The surface that this antibody Fv covers on its target, an endonuclease, is mostly helical, with a short stretch of strand alongside. It mixes phenylalanines with charged arginine, lysine and glutamate side chains. Every structure and effect described here is computed, and none comes from a binding measurement.

Target sequence: MFDVYVIYNRQAGKIYIGQTANIDKRMQEHNQHTFKGFTARFQGSWELIFKESTATRSEALKREKQLKSFRGREFVKTFIPG

Starting Fv: VH: EVQLVESGGGLVQPGRSLRLSCTASGFTFSKYLMDWVRQAPGKGLEWVAEITTKNLSYHTEYAESVKGRFTISRDDSKSIVYLQMNSLRTEDTALYYCTRLQIGVALHSIALDFDVWGKGTTVTVSS VL: DIQMTQSPSSVSASVGDRVTITCRASQSIFSDVNWYQQKPGKAPKLLIYKASVLQSGVPSRFSGSGSGTDFTLTISSLQPEDFASYFCQQTNSWPFTFGGGTKVEME

Predicted starting complex, target first:
Amino acid sequence: MFDVYVIYNRQAGKIYIGQTANIDKRMQEHNQHTFKGFTARFQGSWELIFKESTATRSEALKREKQLKSFRGREFVKTFIPG
Amino acid sequence: EVQLVESGGGLVQPGRSLRLSCTASGFTFSKYLMDWVRQAPGKGLEWVAEITTKNLSYHTEYAESVKGRFTISRDDSKSIVYLQMNSLRTEDTALYYCTRLQIGVALHSIALDFDVWGKGTTVTVSS
Amino acid sequence: DIQMTQSPSSVSASVGDRVTITCRASQSIFSDVNWYQQKPGKAPKLLIYKASVLQSGVPSRFSGSGSGTDFTLTISSLQPEDFASYFCQQTNSWPFTFGGGTKVEME
């Protein structure tokens, strides 16, 4: 089982979209700033604001691509707190 | 009383141009992605073009069949979406619908649908 | 592009009949299917989104099912106002594409 997820950093005002086979471990890595790439560049906590589970990695990657599209960007903004 | 009203259709010769307009009312137009969908006589529905919002820099997308010939645009102050159709061909003959893209959540995932349609405006391209 | 193959192209039915319409996608689209009703001279009307979720104001005799590649619209007991054309639409991948339609007509 795979998760396509959206996380938000309120301090930085940033969103990240990814996929993983282990959401709990991945969230720990983001919040310890040990997951290399975009999220490690910013201080502050990463909050899970949206998650969708898929049966396969191929499905998760396809949904992740859709969420990164223009239509997906409008969708994910609706989950930003406050 | 959400409404979309198209206008600007007509009879034109191949190679000529038309500009369609769609006037929106009853909702916050500037927050919605807007689309054109067409239906040839006796045929099914074909998506034509989409324009995004200001926060997405008004990006546009087109069906391959119209790319390079059609231009979608919008005027948020007037709540109007346009379709400029150049180099018209006989296969562009259709009823052209303006529709809005609803973006929501359903079954724990992104939901995309056309929830509001106009009545359409007819474009006939004939010699 | 994802092709949506809709069947049948038409069906003759009577009031009270159960009508079943199917769409098949050329590749897996999860549950990213909408169903629209179109009466002659009118614009399409959204009935069902995400394969199975009923749009507000749509009668409960309409239902949708399926995931992956095979999807079904069912009218459990046809009413006089249900004689119309029906279209499926996929929203999984750009560009959005529609099925060819099914005309439900009075026997």

HC and LC mark the binder's heavy and light chains, each numbered sequentially rather than by an antibody scheme. Residues without a chain label belong to the target. At the start, the HC loops mainly cover F70, R71, E74 and F75, while the LC loops face E59, K62, R63 and Q66. Each design is made from, and compared with, the best so far, called the reference.

What follows from HC L to Y at position 33, T to G at position 52 and I to W at position 110?

Prediction: The design underperforms in silico. In the reference, HC L33 rests against R71, HC T52 against F70, and HC I110 among R63, L67 and F75. Larger rings may crowd these sites and glycine may leave a gap, but the variant cannot be placed reliably enough to tell.

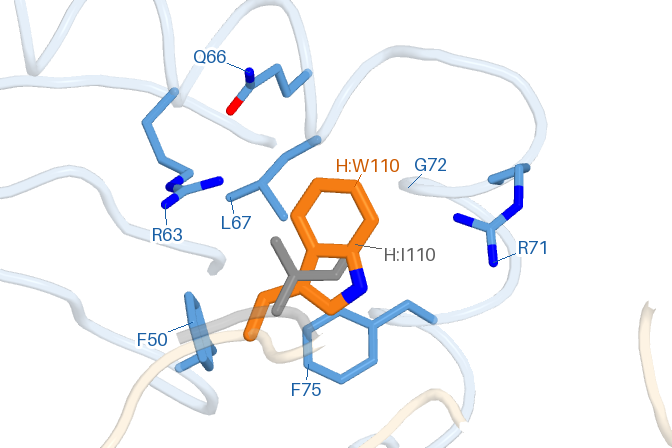
HC I to W at position 110, with the old side chain gray, the new one orange and target residues including R63, L67 and F75 blue. These views use one predicted model apiece and draw its polar contacts as dashes; a bond that most other predictions lack is treated as absent in the text.

What about HC N to W at position 55, with LC F to N at position 30 and N to S at position 92?

Prediction: This set is computed to be unfavorable. HC N55 and LC N92 hydrogen-bond to E74 and K62 respectively, and LC F30 lies against E59, K62 and R63. These contacts may suffer, although the new binding geometry is uncertain.

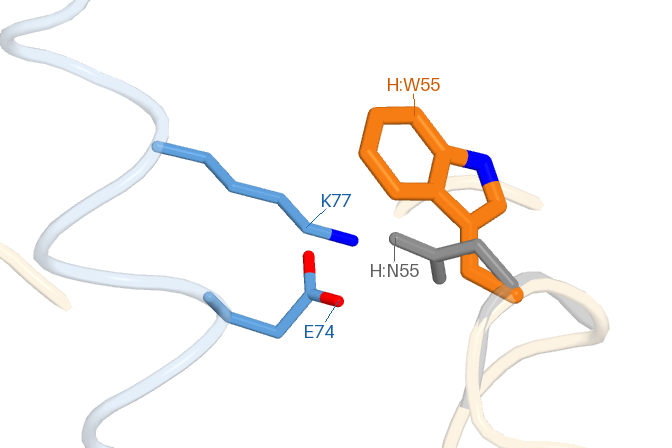
HC N to W at position 55, overlaid on the reference pose near E74 and K77.

How do HC L to F at position 33, V to L at position 105 and S to D at position 109 fare?

Prediction: They underperform heavily in silico, with no dependable model of the complex. HC L33 originally touches R71, and HC V105 touches F75 and F79. HC S109 sits against E52, so an aspartate there could bring two negative charges together.

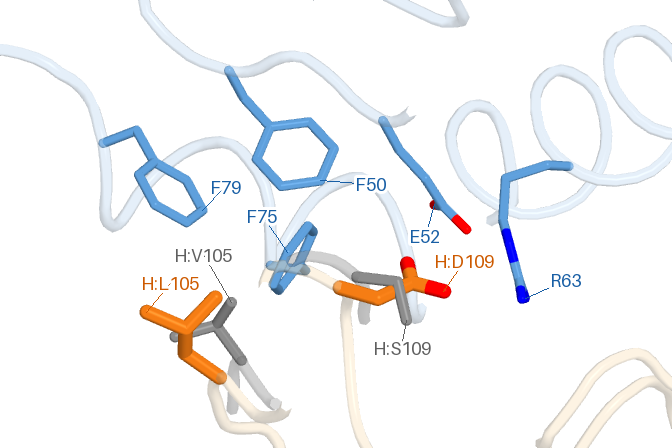
HC S to D at position 109 and V to L at position 105, overlaid on the reference pose near E52, R63, F75 and F79.

What comes of HC L to R at position 56, with LC F to L at position 30 and W to L at position 94?

Prediction: The design far outperforms the start in silico and becomes the reference. In CDR-H2, HC R56 keeps the leucine's packing against F70, R73 and E74 and adds a salt bridge to E74, despite the positive R73 nearby. LC L30 retains E59 and R63, and LC L94 still meets R71. Elsewhere, HC S109 gains hydrogen bonds to E52 and R63, LC Q27 bonds to K62, and HC E61 loses its salt bridge to R71. No replacement can be credited alone.

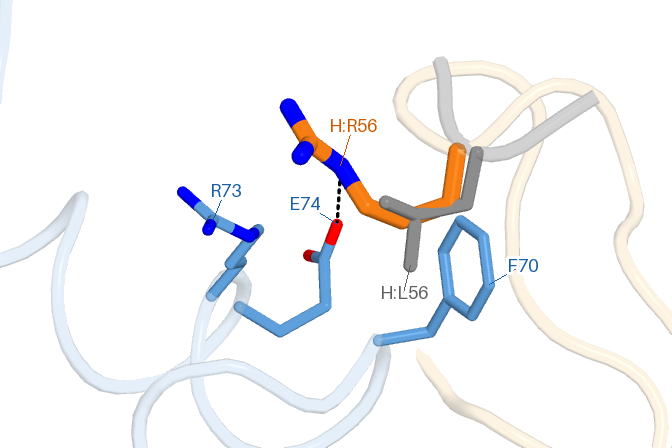
HC L to R at position 56, beside F70, R73 and E74.

What is the effect of HC R to I at position 56 and LC L to Q at position 30?

Prediction: The pair is computed to be unfavorable. LC Q30 forms hydrogen bonds to E52 and R63, but HC I56 gives up the E74 salt bridge and the contact with R73. Those losses may outweigh the new bonds.

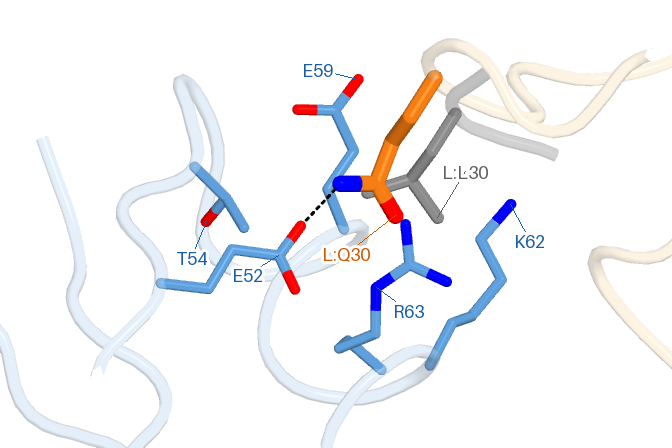
LC L to Q at position 30, near E52, E59 and R63.

How does the Fv respond to HC L to H at position 33, G to V at position 104 and L to N at position 112?

Prediction: It underperforms by a wide margin in silico. HC L33 lies against R71, while HC G104 only grazes F75 and HC L112 brushes Q66 and R71. With the variant's placement unresolved, lost hydrophobic packing and a strained CDR-H3 are only guesses.

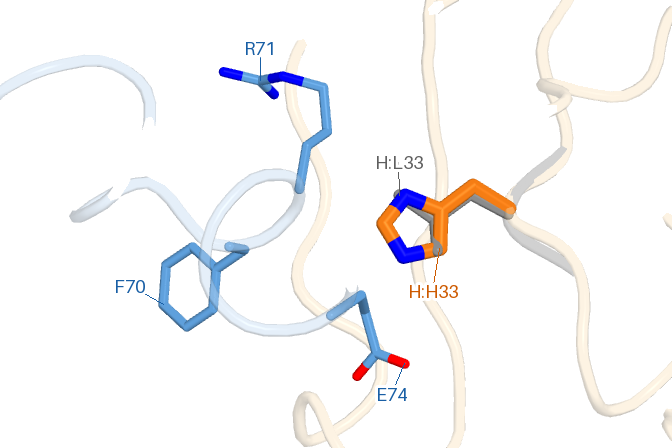
HC L to H at position 33, overlaid on the reference pose beside F70, R71 and E74.

What happens with HC N to Y at position 55 and I to W at position 110, plus LC D to Y at position 32?

Prediction: The computed effect is strongly unfavorable, and no trustworthy pose emerges. HC N55 is only lightly engaged here, but tyrosine cannot reproduce the salt bridge from LC D32 to R63. Tryptophan may again be too large for the site between R63, L67 and F75.

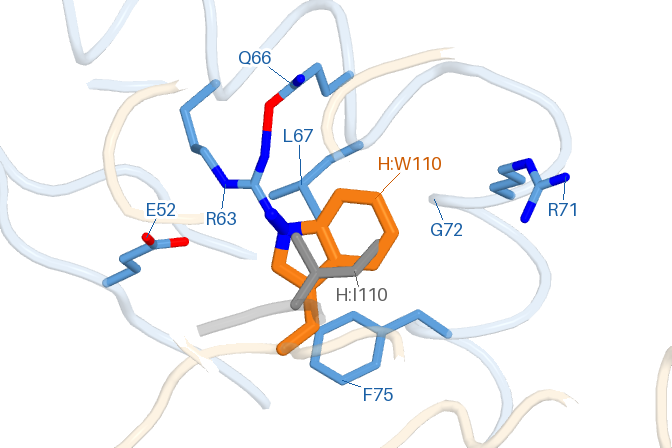
HC I to W at position 110, among R63, Q66, L67 and F75.

And HC I to A at position 110, with LC L to H at position 30 and L to E at position 94?

Prediction: This design greatly underperforms in silico, leaving its contacts uncertain. Alanine is probably too short to fill the space of HC I110. The LC replacements also put polar groups where leucines lean on E59, R63 and R71, whose carbon stems offer nonpolar surface despite their charged tips.

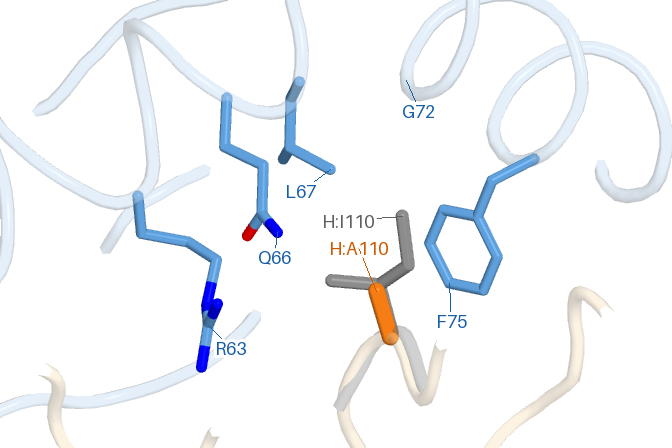
HC I to A at position 110, overlaid on the reference pose among R63, L67 and F75.

What do HC L to F at position 33 and H to G at position 108 do?

Prediction: Together they are computed to be highly favorable, giving a new reference. In CDR-H1, HC F33 spans F70, R71 and E74, where leucine reaches only R71. HC I103 gains packing against R71 and E74, and HC L112 against R71. HC position 108 skims the strand both before and after. The broad ring plausibly fills this site better, though glycine may help CDR-H3 settle. The same phenylalanine appears in an earlier unfavorable set, so context matters.

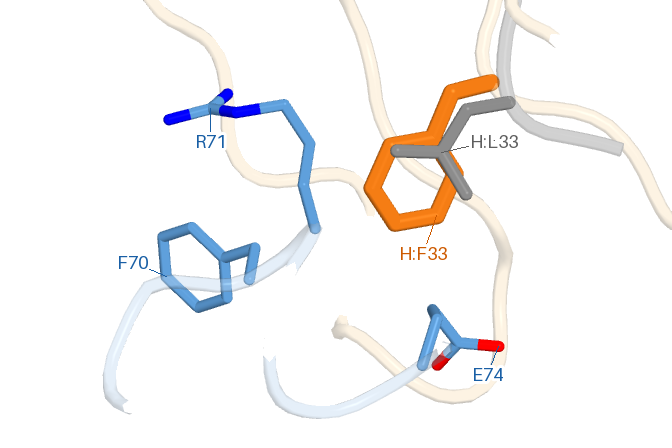
HC L to F at position 33, beside F70, R71 and E74.

Where do HC S to N at position 109 and LC N to F at position 92 lead?

Prediction: The design underperforms sharply in silico. HC N109 keeps the hydrogen bond to E52 but loses the one to R63. LC F92 preserves a backbone hydrogen bond with Q66 and adds contact with K62 and R63. Losing serine's link across the site may be the cost, although the ring could also fit poorly.

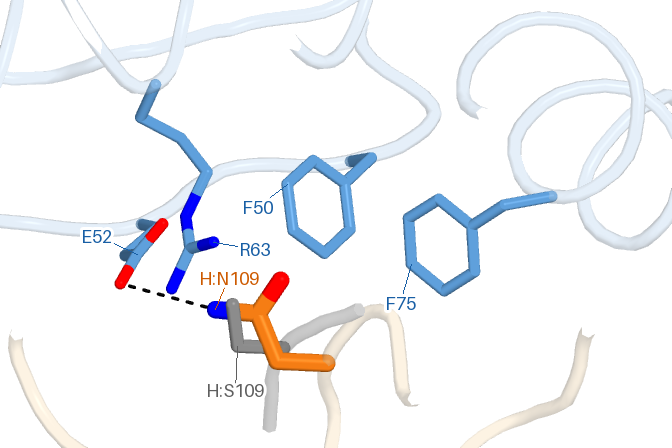
HC S to N at position 109, near E52 and R63.

What results from HC N to S at position 55, R to E at position 56 and V to R at position 105?

Prediction: The design roughly ties in silico, and the reference stays. HC S55 hydrogen-bonds to K77 in place of E74. HC E56 trades the salt bridge with E74, now a like-charged neighbor, for bridges to R73 and K77. HC R105 extends contact from F75 to F50 and F79. This mixed-charge patch seems able to partner either charge at HC position 56, though opposing effects could be canceling.

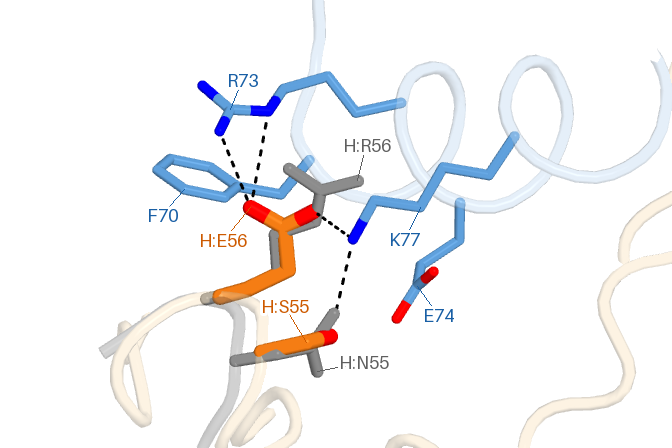
HC R to E at position 56 and N to S at position 55, near F70, R73, E74 and K77.

How about HC G to I at position 104, with LC L to Q at position 30 and T to I at position 91?

Prediction: These replacements are computed to be very unfavorable, and the binding mode is unclear. In the reference, LC L30 touches T54 and E59, and LC T91 has a backbone hydrogen bond with Q66. As with valine earlier, a branched side chain at HC position 104 may distort the loop.

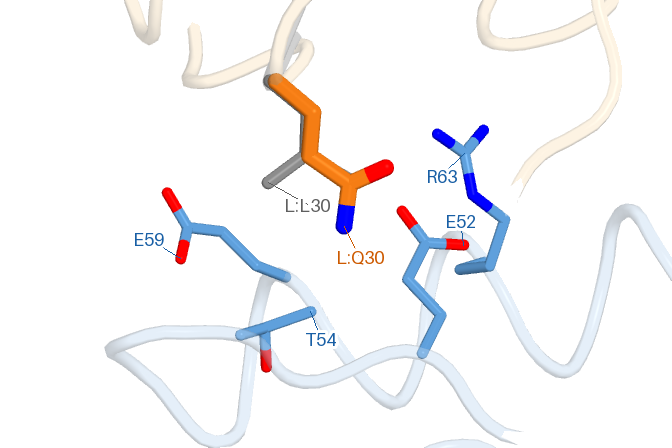
LC L to Q at position 30, overlaid on the reference pose near T54, E59 and R63.

What is expected of HC I to E at position 103 and LC L to W at position 30?

Prediction: The pair underperforms severely in silico and yields no reliable structure. HC I103 nestles against R71, E74 and F75, where glutamate might be partly buried and repelled by E74. Tryptophan may also crowd T54 and E59.

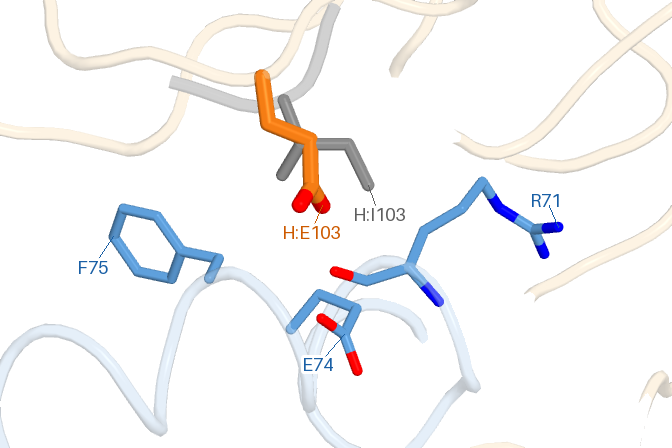
HC I to E at position 103, overlaid on the reference pose beside R71, E74 and F75.

How do HC T to F at position 52 and L to Y at position 112 compare with the reference?

Prediction: They are computed to be far less favorable. HC T52 already meets F70 and HC L112 meets R71, so aromatic rings may lack room, but the model is too uncertain to show it.

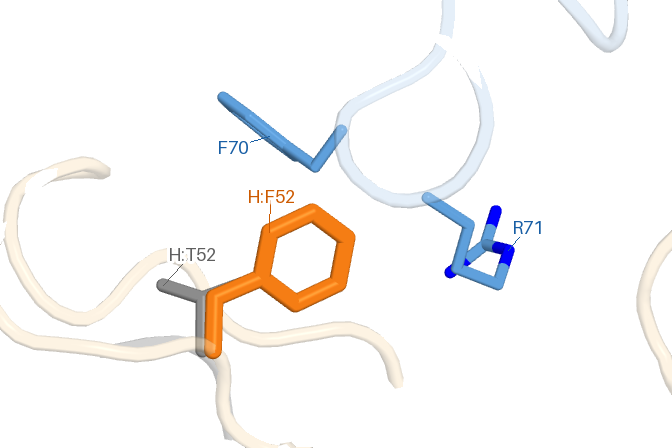
HC T to F at position 52, overlaid on the reference pose beside F70 and R71.

What follows from HC V to L at position 105, with LC S to N at position 28 and N to L at position 92?

Prediction: The design outperforms the reference in silico and takes its place. HC L105 reaches F79 as well as F75. LC L92 adds packing against K62 and Q66 while keeping the backbone bond, and LC N28 repeats serine's contacts with E59 and K62. LC L30 gains contact with K62, while HC R56 loses packing against E74 but keeps its salt bridge. Broader nonpolar contact is a likely explanation.

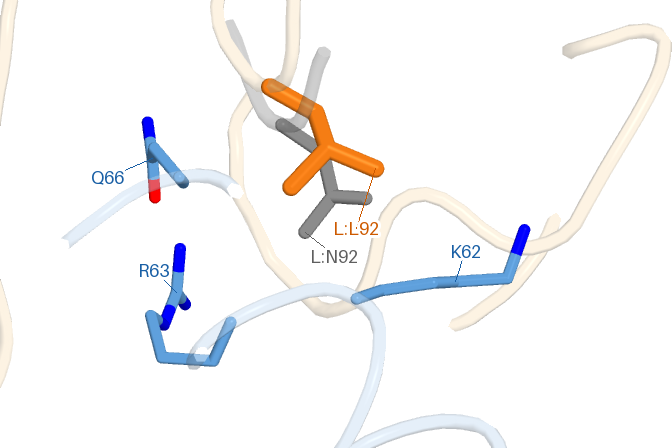
LC N to L at position 92, beside K62, R63 and Q66.

This design is the best of the series and far outperforms the start in silico.

Final Fv: VH: EVQLVESGGGLVQPGRSLRLSCTASGFTFSKYFMDWVRQAPGKGLEWVAEITTKNRSYHTEYAESVKGRFTISRDDSKSIVYLQMNSLRTEDTALYYCTRLQIGLALGSIALDFDVWGKGTTVTVSS VL: DIQMTQSPSSVSASVGDRVTITCRASQNILSDVNWYQQKPGKAPKLLIYKASVLQSGVPSRFSGSGSGTDFTLTISSLQPEDFASYFCQQTLSLPFTFGGGTKVEME

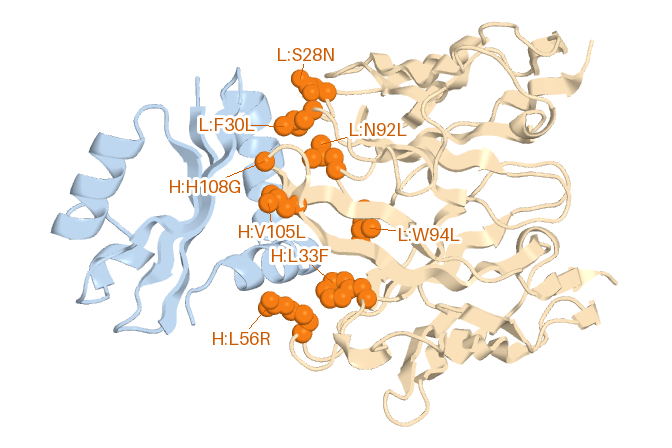
The whole final complex, with the target pale blue, the binder pale orange and side chains that differ from the start as orange spheres.

The predictions favor closely fitted hydrophobic cover over F70, R71 and F75 and their neighbors: phenylalanine at HC position 33, isoleucines at HC positions 103 and 110, and leucines at HC positions 105 and 112 and LC position 94. Leucines at LC positions 30 and 92 suit the stems of E59, K62 and Q66.

Around that packing, they favor matched polar partners: HC E50 for R71, LC D32 for R63, HC N55 for E74, and a small serine at HC position 109 linking E52 and R63. HC position 56 appears to prefer a long charged side chain, with arginine retained and glutamate tolerated in one combination.

Designs fare worse in silico when they carry tryptophan or alanine at HC position 110, aromatic rings at HC positions 52, 55 or 112 or LC position 32, acids at HC positions 103 or 109, or branched residues in place of HC G104. Because every design changes more than one residue, these preferences are inferences from combinations.